Scientist: A tryptophan sits in a loop of our target, a GNAT family acetyltransferase from Paraburkholderia, and an antibody Fv is modelled around it. This is the target sequence: MAEVCYRLIVTDRLTPIGYCTFCIQISHWQDVEVDLDEVWLARDYRGKGIGQAMAEKVADITIVTLEELDARVKENSRRQLGLDVCVGGDVYSRSGESFVRCTCDALIAGADFTDWHALRFTRFGCDARW

The starting Fv is: VH: QVQLVQSGAEVKKPGASVKVSCKVSGYSSSDNSRHWVRQAPGKGLEWMGGFSPIFGIAIYAQKFQGRVTMTEDTSTDTAYMELSSLRSEDTAVYYCATLPSHIADPDDEYPWGRGTLVTVSS VL: QSALTQPPSASGSPGQSVTISCTGTSSEFSRRSSISWYQQHPGKAPKLMIYEVSKRASGVPDRFSGSKSGNTASLTVSGLQAEDEADYYCSSSIFSRDRFVFGTGTKVTVL

Predicted starting complex, target first:
Amino acid sequence: MAEVCYRLIVTDRLTPIGYCTFCIQISHWQDVEVDLDEVWLARDYRGKGIGQAMAEKVADITIVTLEELDARVKENSRRQLGLDVCVGGDVYSRSGESFVRCTCDALIAGADFTDWHALRFTRFGCDARW
Amino acid sequence: QVQLVQSGAEVKKPGASVKVSCKVSGYSSSDNSRHWVRQAPGKGLEWMGGFSPIFGIAIYAQKFQGRVTMTEDTSTDTAYMELSSLRSEDTAVYYCATLPSHIADPDDEYPWGRGTLVTVSS
Amino acid sequence: QSALTQPPSASGSPGQSVTISCTGTSSEFSRRSSISWYQQHPGKAPKLMIYEVSKRASGVPDRFSGSKSGNTASLTVSGLQAEDEADYYCSSSIFSRDRFVFGTGTKVTVL
């Protein structure tokens, strides 16, 4: 399994106001998990679209990672490869569930707007785990 | 319909090697990983390993590490499993198969080959 | 690598139900691990019946159902028919280890 983990930090000037920790996991068996670990946004900054922007950034980072994979597969394979992609995370609130779903929706949209050469996405899943 | 067509039965002596082939027959719109599973007479199924088309490498069950090589020839759509240093305990039917992962597509097919009997006897 | 544990046999009369258990470790039964069930008739290759714990493969009748609780999965065959007499294997696609494991197998007899 290939894995890379990120910490996305949101600031207002020099003050941290939110963060998201997540890992992108790619199995040898053509499964991709975007595992959302922690997401936090300071109370005074909620309801302003910042959570959506964080979800979109997680999706953008994921798309860049998959584009790098697409290039490597294209270099070493003559056939297209199917990928199953799931965005998942343990949720403890409705806002946590919304973040998982927003991330999944942003990822689907980003994949639709990207030119793929060797990869083919057979499924996008959203697994907000209560 | 996609079918996995395996090479014929083989009889080998202890210490020899065997190489079993598995060709994709029919139309498939996407590649799936191919796995090798064996079954000794009267015994259960045992996963040996598989070839990852996404990374271009094989992953082996620890029991077979060092004795097994799994390769693919994309120009002929044929997978190969080679098992060396054969013992009588390696007498089994060897299947190639497509196995579902933790996120499976409900519209995908997960075919198995009919199996290749390998008999190891002195 | 240890096989998943299944009872060696189970039996039922036509029209009855049989439930087969499959037990493993926490990693083999984690949320990300996929549990499948296979049917194998004598001399034939295994056939996928259930994937992702409870989803039926294409063409599998609804009298086959799967479930999981803790580190145990179950296959229930209701309305037993003569053709259900076969060996049944569970398997886990262990996501965290990038590996597969099969159960020890259960011979189902229709009385």
């Amino acid at each position: 399994m290939a894995e890379v983990c990120y910490r996305l930090i949101v600031t207002d000037r020099l003050t941290p106001i939110g963060y998201c920790t997540f890992c992108i996991q790619i199995s040898h068996w053509q499964d991709v998990e975007v595992d959302l670990d922690e997401v936090w946004l300071a109370r005074d900054y909620r309801g302003k679209g910042i959570g959506q922007a964080m979800a979109e950034k997680v999706a953008d980072i994921t798309i860049v990672t998959l584009e790098e994979l697409d290039a490597r597969v294209k270099e070493n394979s003559r056939r297209q490869l199917g990928l199953d992609v799931c965005v998942g995370g343990d949720v403890y609130s409705r806002s946590g569930e919304s973040f998982v779903r927003c991330t999944c929706d942003a990822l689907i949209a980003g994949a639709d707007f990207t030119d793929w050469h060797a990869l083919r996405f057979t499924r996008f899943g959203c697994d907000a785990r209560w | 319909q996609v079918q996995l067509v395996q090479s014929g039965a083989e009889v080998k002596k202890p210490g020899a090697s065997v190489k079993v082939s598995c060709k994709v027959s029919g139309y498939s719109s996407s590649d799936n990983s191919r796995h090798w599973v064996r079954q000794a007479p009267g015994k259960g199924l045992e996963w040996m390993g598989g070839f990852s088309p996404i990374f271009g490498i094989a992953i082996y069950a620890q029991k077979f590490q060092g004795r097994v090589t799994m390769t693919e020839d994309t120009s002929t759509d044929t997978a190969y499993m080679e098992l060396s240093s054969l013992r009588s305990e390696d007498t089994a039917v060897y299947y190639c198969a497509t196995l579902p992962s933790h996120i499976a597509d409900p519209d995908d097919e997960y075919p198995w080959g009919r199996g290749t009997l390998v008999t190891v006897s002195s | 690598q240890s096989a998943l544990t299944q009872p060696p046999s189970a039996s039922g009369s036509p029209g009855q139900s049989v439930t087969i258990s499959c037990t493993g470790t926490s990693s083999e039964f984690s949320r990300r691990s996929s549990i499948s069930w296979y049917q194998q008739h004598p001399g034939k290759a295994p056939k996928l019946m259930i994937y992702e714990v409870s989803k039926r493969a294409s063409g599998v009748p609804d009298r086959f159902s799967g479930s999981k609780s803790g580190n145990t999965a179950s296959l229930t065959v209701s309305g037993l028919q003569a053709e259900d007499e076969a060996d049944y294997y569970c398997s886990s696609s262990i996501f965290s280890r990038d590996r597969f494991v099969f159960g020890t197998g259960t011979k189902v007899t229709v009385l």

How should I read the predictions?

Colleague: Every structure and outcome here is computed, and none is measured. H: and L: mark the antibody's heavy and light chains, numbered sequentially along each, and residues without a prefix are the target's. That tryptophan is Trp29. Each variant is built on the incumbent, the best design so far, and compared with it.

Scientist: What happens with isoleucine in place of H:Ser52 and leucine in place of H:Phe55, both in CDR-H2?

Colleague: The variant ranks far lower. H:Ser52 hydrogen-bonds to the His28 backbone and lies against His28 and Trp29, while H:Phe55 covers Ala2, Ile26 and His28. The variant has no reliable pose, so its contacts are unknown. Losing either the hydroxyl or the ring could be responsible.

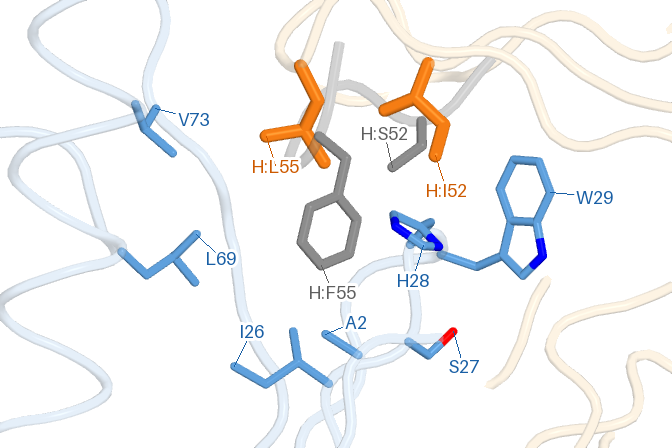
Isoleucine in place of H:Ser52 and leucine in place of H:Phe55 near Ala2, Ile26, His28 and Trp29, with old side chains gray, new ones orange and target residues blue. These views use one predicted model apiece and draw its polar contacts as dashes; the text goes by what most predictions agree on, which may be fewer bonds.

Scientist: And proline in place of H:Ser33, in CDR-H1?

Colleague: That ranks higher and becomes the incumbent. The serine touches Trp29 and makes a backbone hydrogen bond to Gln30. Proline gives up the bond but rests against both residues, and H:Ile103 gains contact with Val85. Its ring probably supplies a snug nonpolar surface while stiffening the loop.

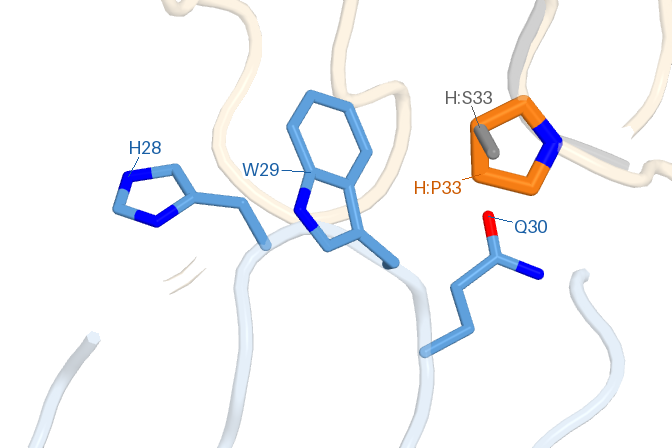
Proline in place of H:Ser33, with His28, Trp29 and Gln30.

Scientist: In the same loop, what about glutamate in place of H:Asp31?

Colleague: It ranks about level, so the aspartate stays. Both touch Leu81 and bond to Gln30 through their backbone. Glutamate loses the salt bridge with Arg79, but a backbone-to-backbone bond with Gln80 appears, and H:Leu81's place at the interface is otherwise little disturbed; read that as the target's Leu81, which keeps its contact. The exchange seems to be an even one.

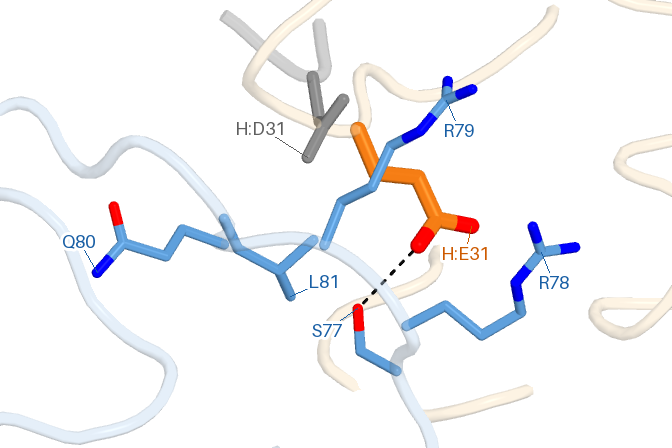
Glutamate in place of H:Asp31, with Arg79, Gln80 and Leu81.

Scientist: Suppose we put serine in place of H:Pro33 and tyrosine in place of L:Asp98, in CDR-L3.

Colleague: Then it ranks far lower. Serine recovers its old contacts, undoing the earlier gain. L:Asp98 hydrogen-bonds to the backbones of Met1 and His28, and also to His28 and Trp29 themselves. Tyrosine still touches Met1 and His28, but of those bonds it keeps only one from its own backbone to Trp29. H:Trp47 also leaves Trp29. A bulky ring probably fits this polar niche poorly, though the reversal shares in the result.

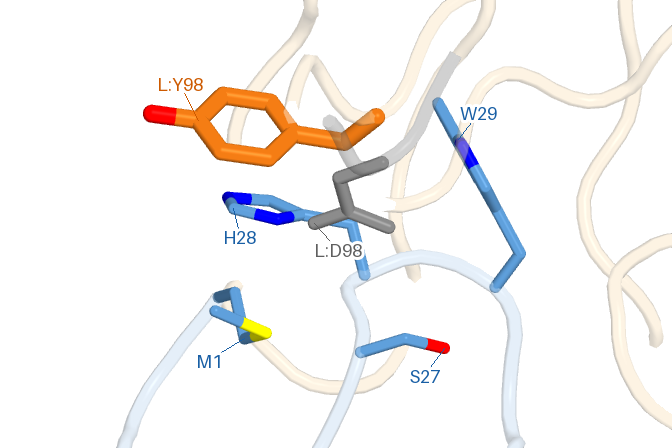
Tyrosine in place of L:Asp98, with Met1, Ser27, His28 and Trp29.

Scientist: How about phenylalanine in place of H:His102, in CDR-H3, with glutamate in place of L:Asp98?

Colleague: The ranking hardly moves, and neither edit is kept. Phenylalanine retains the backbone bond to the target's Asp31, but loses histidine's packing there and its bond to Glu33. Glutamate preserves most of aspartate's network, including the bonds to the Met1 and His28 backbones. A longer acid appears tolerable, although the edits could be offsetting each other.

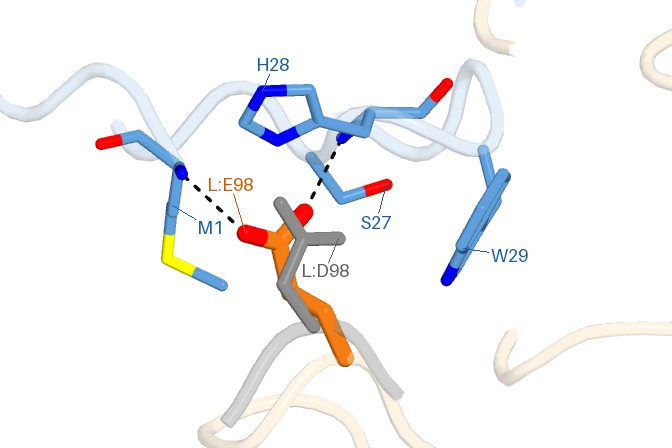
Glutamate in place of L:Asp98, with Met1, Ser27, His28 and Trp29.

Scientist: What does leucine in place of H:Phe55 do alone?

Colleague: It ranks far lower. Leucine still meets His28 but no longer reaches Ala2 or Ile26, and H:Ile103 loses Val85. The broad ring seems necessary to span this patch. This edit could account for much of the drop when it was paired with isoleucine in place of H:Ser52, so that isoleucine's effect remains open.

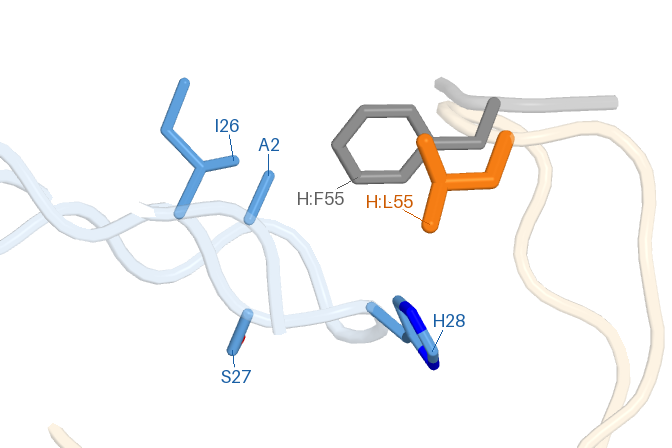
Leucine in place of H:Phe55, with Ala2, Ile26, Ser27 and His28.

Scientist: Take leucine in place of H:Ile54, in CDR-H2, together with leucine in place of L:Ser93, in CDR-L3.

Colleague: This pair ranks higher, and both edits join H:Pro33 in the incumbent. H:Leu54 keeps isoleucine's contacts with Gln30, Leu69 and Leu81, though not Leu83. L:Ser93 has no consistent partner, whereas L:Leu93 reaches Trp29. Elsewhere, H:Asp31 gains a salt bridge with Arg120, and H:His102 touches Met1 while losing its bond to Glu33. More nonpolar cover for the tryptophan is a plausible explanation, but neither edit is tested separately.

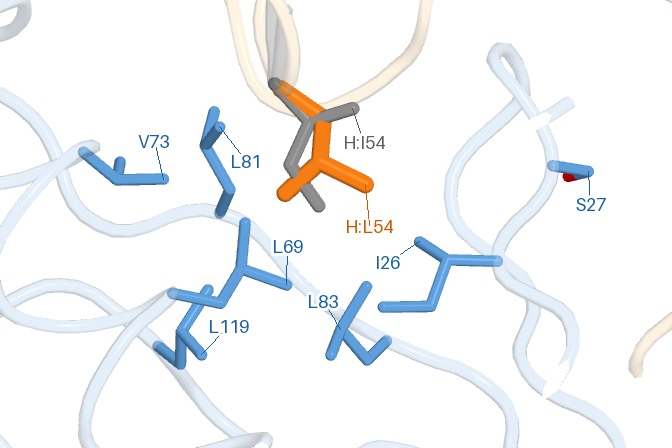
Leucine in place of H:Ile54, with Leu69, Val73, Leu81 and Leu83.

Scientist: Over in CDR-L1, what comes of isoleucine in place of L:Arg32?

Colleague: It ranks lower. Arginine hydrogen-bonds to Gln25 and forms salt bridges with Glu33 and Asp35, while isoleucine merely leans on Glu33. Removing the positive charge should ease repulsion from nearby Arg129, but that apparently does not make up for leaving the acidic patch without its partner.

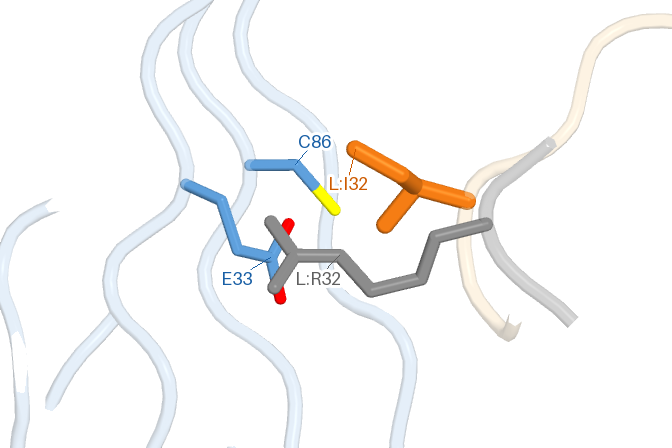
Isoleucine in place of L:Arg32 near Glu33 and Cys86, with the old binder laid onto the new pose.

Scientist: And glycine in place of H:Ala104, in CDR-H3, plus threonine in place of L:Asp98?

Colleague: Those also rank lower. Glycine keeps alanine's backbone bond to Arg123. Threonine holds only the backbone bond to Trp29, giving up aspartate's other hydrogen bonds and its contact with Met1 and Ser27. That points toward the threonine, although glycine may also loosen its loop.

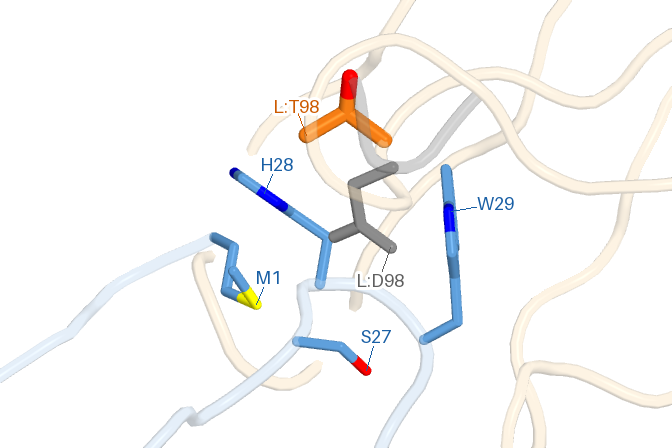
Threonine in place of L:Asp98, with Met1, Ser27, His28 and Trp29.

Scientist: What of leucine in place of H:Gly50, in CDR-H2, with isoleucine in place of L:Asp98?

Colleague: The variant ranks far lower. H:Gly50 only grazes Trp29, and L:Asp98 bonds to the same target loop. No dependable pose emerges, so I can only suggest that leucine crowds the tryptophan, that isoleucine cannot replace the polar bonds, or both.

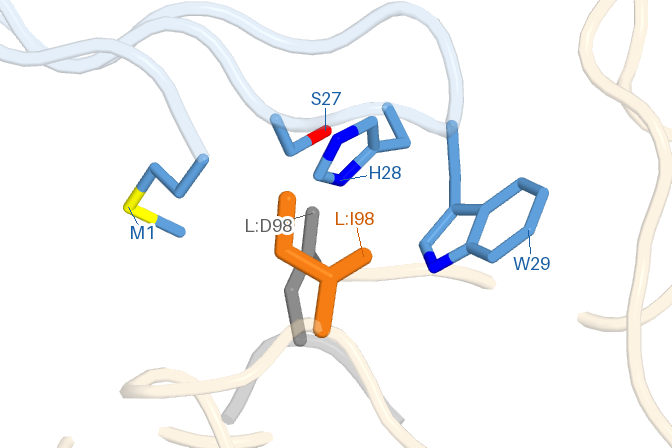
Isoleucine in place of L:Asp98 near Met1, Ser27, His28 and Trp29, with the variant laid onto the earlier design's pose.

Scientist: Does valine in place of H:Ile59, also in CDR-H2, change anything?

Colleague: It ranks about the same, so isoleucine remains. Both side chains lie against His28 and Trp29, which suggests the extra carbon is dispensable. H:Asp31 switches its salt bridge from Arg120 to Arg79 with no evident cost.

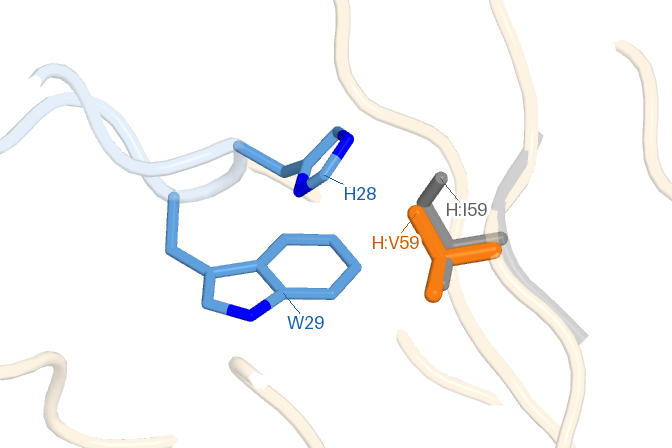
Valine in place of H:Ile59, with His28 and Trp29.

Scientist: How does leucine in place of H:Gly50 fare alongside serine in place of H:His102?

Colleague: Far lower is where it ranks. Leucine now presses against Trp29, which glycine hardly reaches. Serine keeps the backbone bond to the target's Asp31 and adds a side-chain bond, but loses histidine's packing on that residue and Met1. These contacts don't readily explain so large a drop. Leucine may strain the fit around the tryptophan, though the serine could contribute.

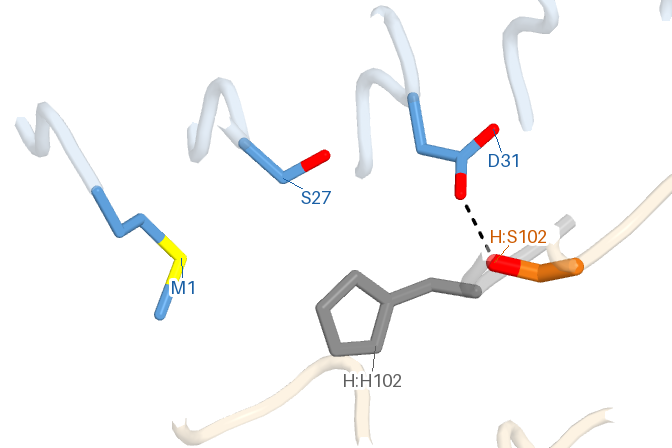
Serine in place of H:His102, with the target's Met1, Ser27 and Asp31.

Scientist: What about asparagine in place of L:Asp98, by itself?

Colleague: Asparagine ranks lower. It still hydrogen-bonds to His28 and Trp29 and now lies against the tryptophan, but it loses the bond to the His28 backbone and the contacts with Met1 and Ser27. The two side chains are nearly the same shape, so I infer that the carboxylate matters, with its charge and its ability to accept bonds at either oxygen. That fits glutamate being tolerated.

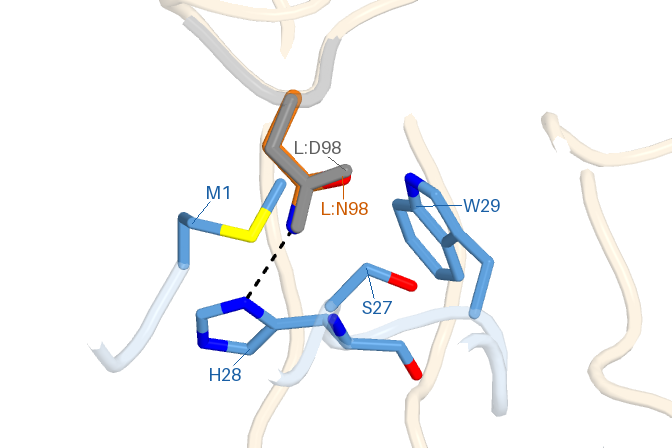
Asparagine in place of L:Asp98, with Met1, Ser27, His28 and Trp29.

Scientist: And alanine in place of H:Ser101, in CDR-H3, with serine in place of L:Asp98?

Colleague: Together they rank lower. H:Ser101 touches Trp29 and hydrogen-bonds to the target's Asp31, whereas alanine scarcely meets either. L:Ser98 bonds to His28 and keeps the backbone link to Trp29, but misses Met1, Ser27 and the His28 backbone. Both edits remove polar contacts, so either may carry the cost.

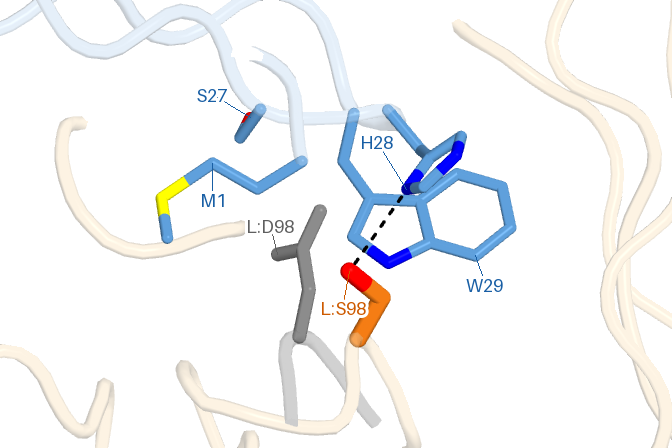
Serine in place of L:Asp98, with Met1, Ser27, His28 and Trp29.

Scientist: What happens with lysine in place of H:Gly50?

Colleague: That single edit ranks far lower. Glycine sits at the very edge of Trp29, and with lysine the complex has no trustworthy pose. Both leucine variants here also fall sharply, so the simplest inference is that the tryptophan needs the room glycine leaves. Burying a charge could add to the problem.

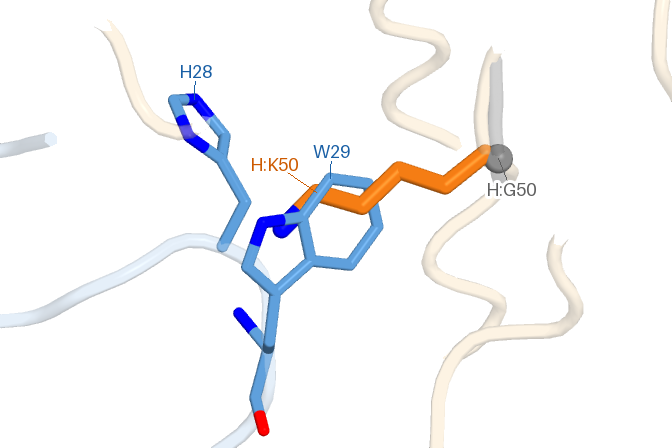
Lysine in place of H:Gly50 near His28 and Trp29, with the variant laid onto the earlier design's pose.

Scientist: And threonine in place of H:Pro106, in CDR-H3?

Colleague: It ranks level with the incumbent, which keeps its proline. Proline rests against Arg123, and threonine finds no lasting partner on the target. That contact seems to contribute little.

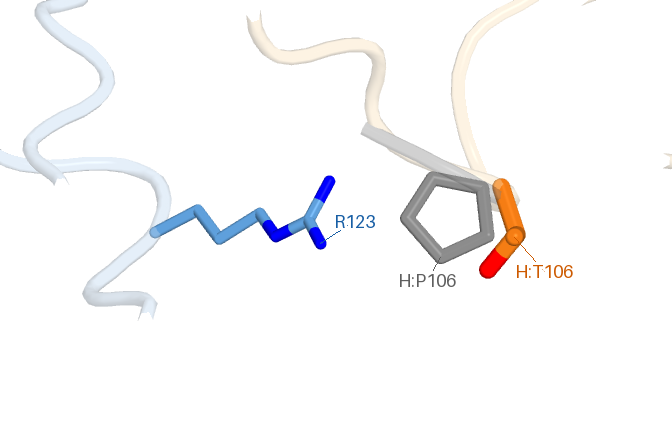
Threonine in place of H:Pro106, with Arg123.

Scientist: Which design comes out best overall?

Colleague: The one carrying H:Pro33, H:Leu54 and L:Leu93. It ranks far higher than the start, and its interface is predicted with confidence. Its sequence is: VH: QVQLVQSGAEVKKPGASVKVSCKVSGYSSSDNPRHWVRQAPGKGLEWMGGFSPLFGIAIYAQKFQGRVTMTEDTSTDTAYMELSSLRSEDTAVYYCATLPSHIADPDDEYPWGRGTLVTVSS VL: QSALTQPPSASGSPGQSVTISCTGTSSEFSRRSSISWYQQHPGKAPKLMIYEVSKRASGVPDRFSGSKSGNTASLTVSGLQAEDEADYYCSSLIFSRDRFVFGTGTKVTVL

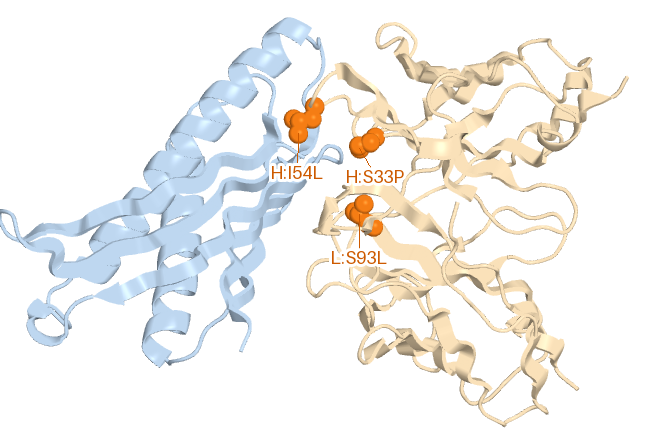
The whole final complex, with the target pale blue, the binder pale orange and side chains that differ from the start as orange spheres.

Scientist: So what does this target want from a binder?

Colleague: The predictions favor a close, largely nonpolar enclosure for Trp29. H:Pro33 and L:Leu93 line it along with H:His35, H:Trp47, H:Ile59 and L:Phe100, while H:Gly50 leaves space. They favor the aromatic H:Phe55 across Ala2, Ile26 and His28, and an aliphatic side chain such as H:Leu54 against Leu69 and Leu81. Among polar contacts, they favor a carboxylate at L:Asp98 for the His28 and Trp29 loop, and a positive side chain at L:Arg32 for Glu33 and Asp35.

There appears to be some latitude at H:Asp31, H:Ile59 and H:Pro106. The edits to avoid, on these predictions, are adding bulk at H:Gly50, trading the H:Phe55 ring for leucine, and removing the charge from L:Asp98 or L:Arg32.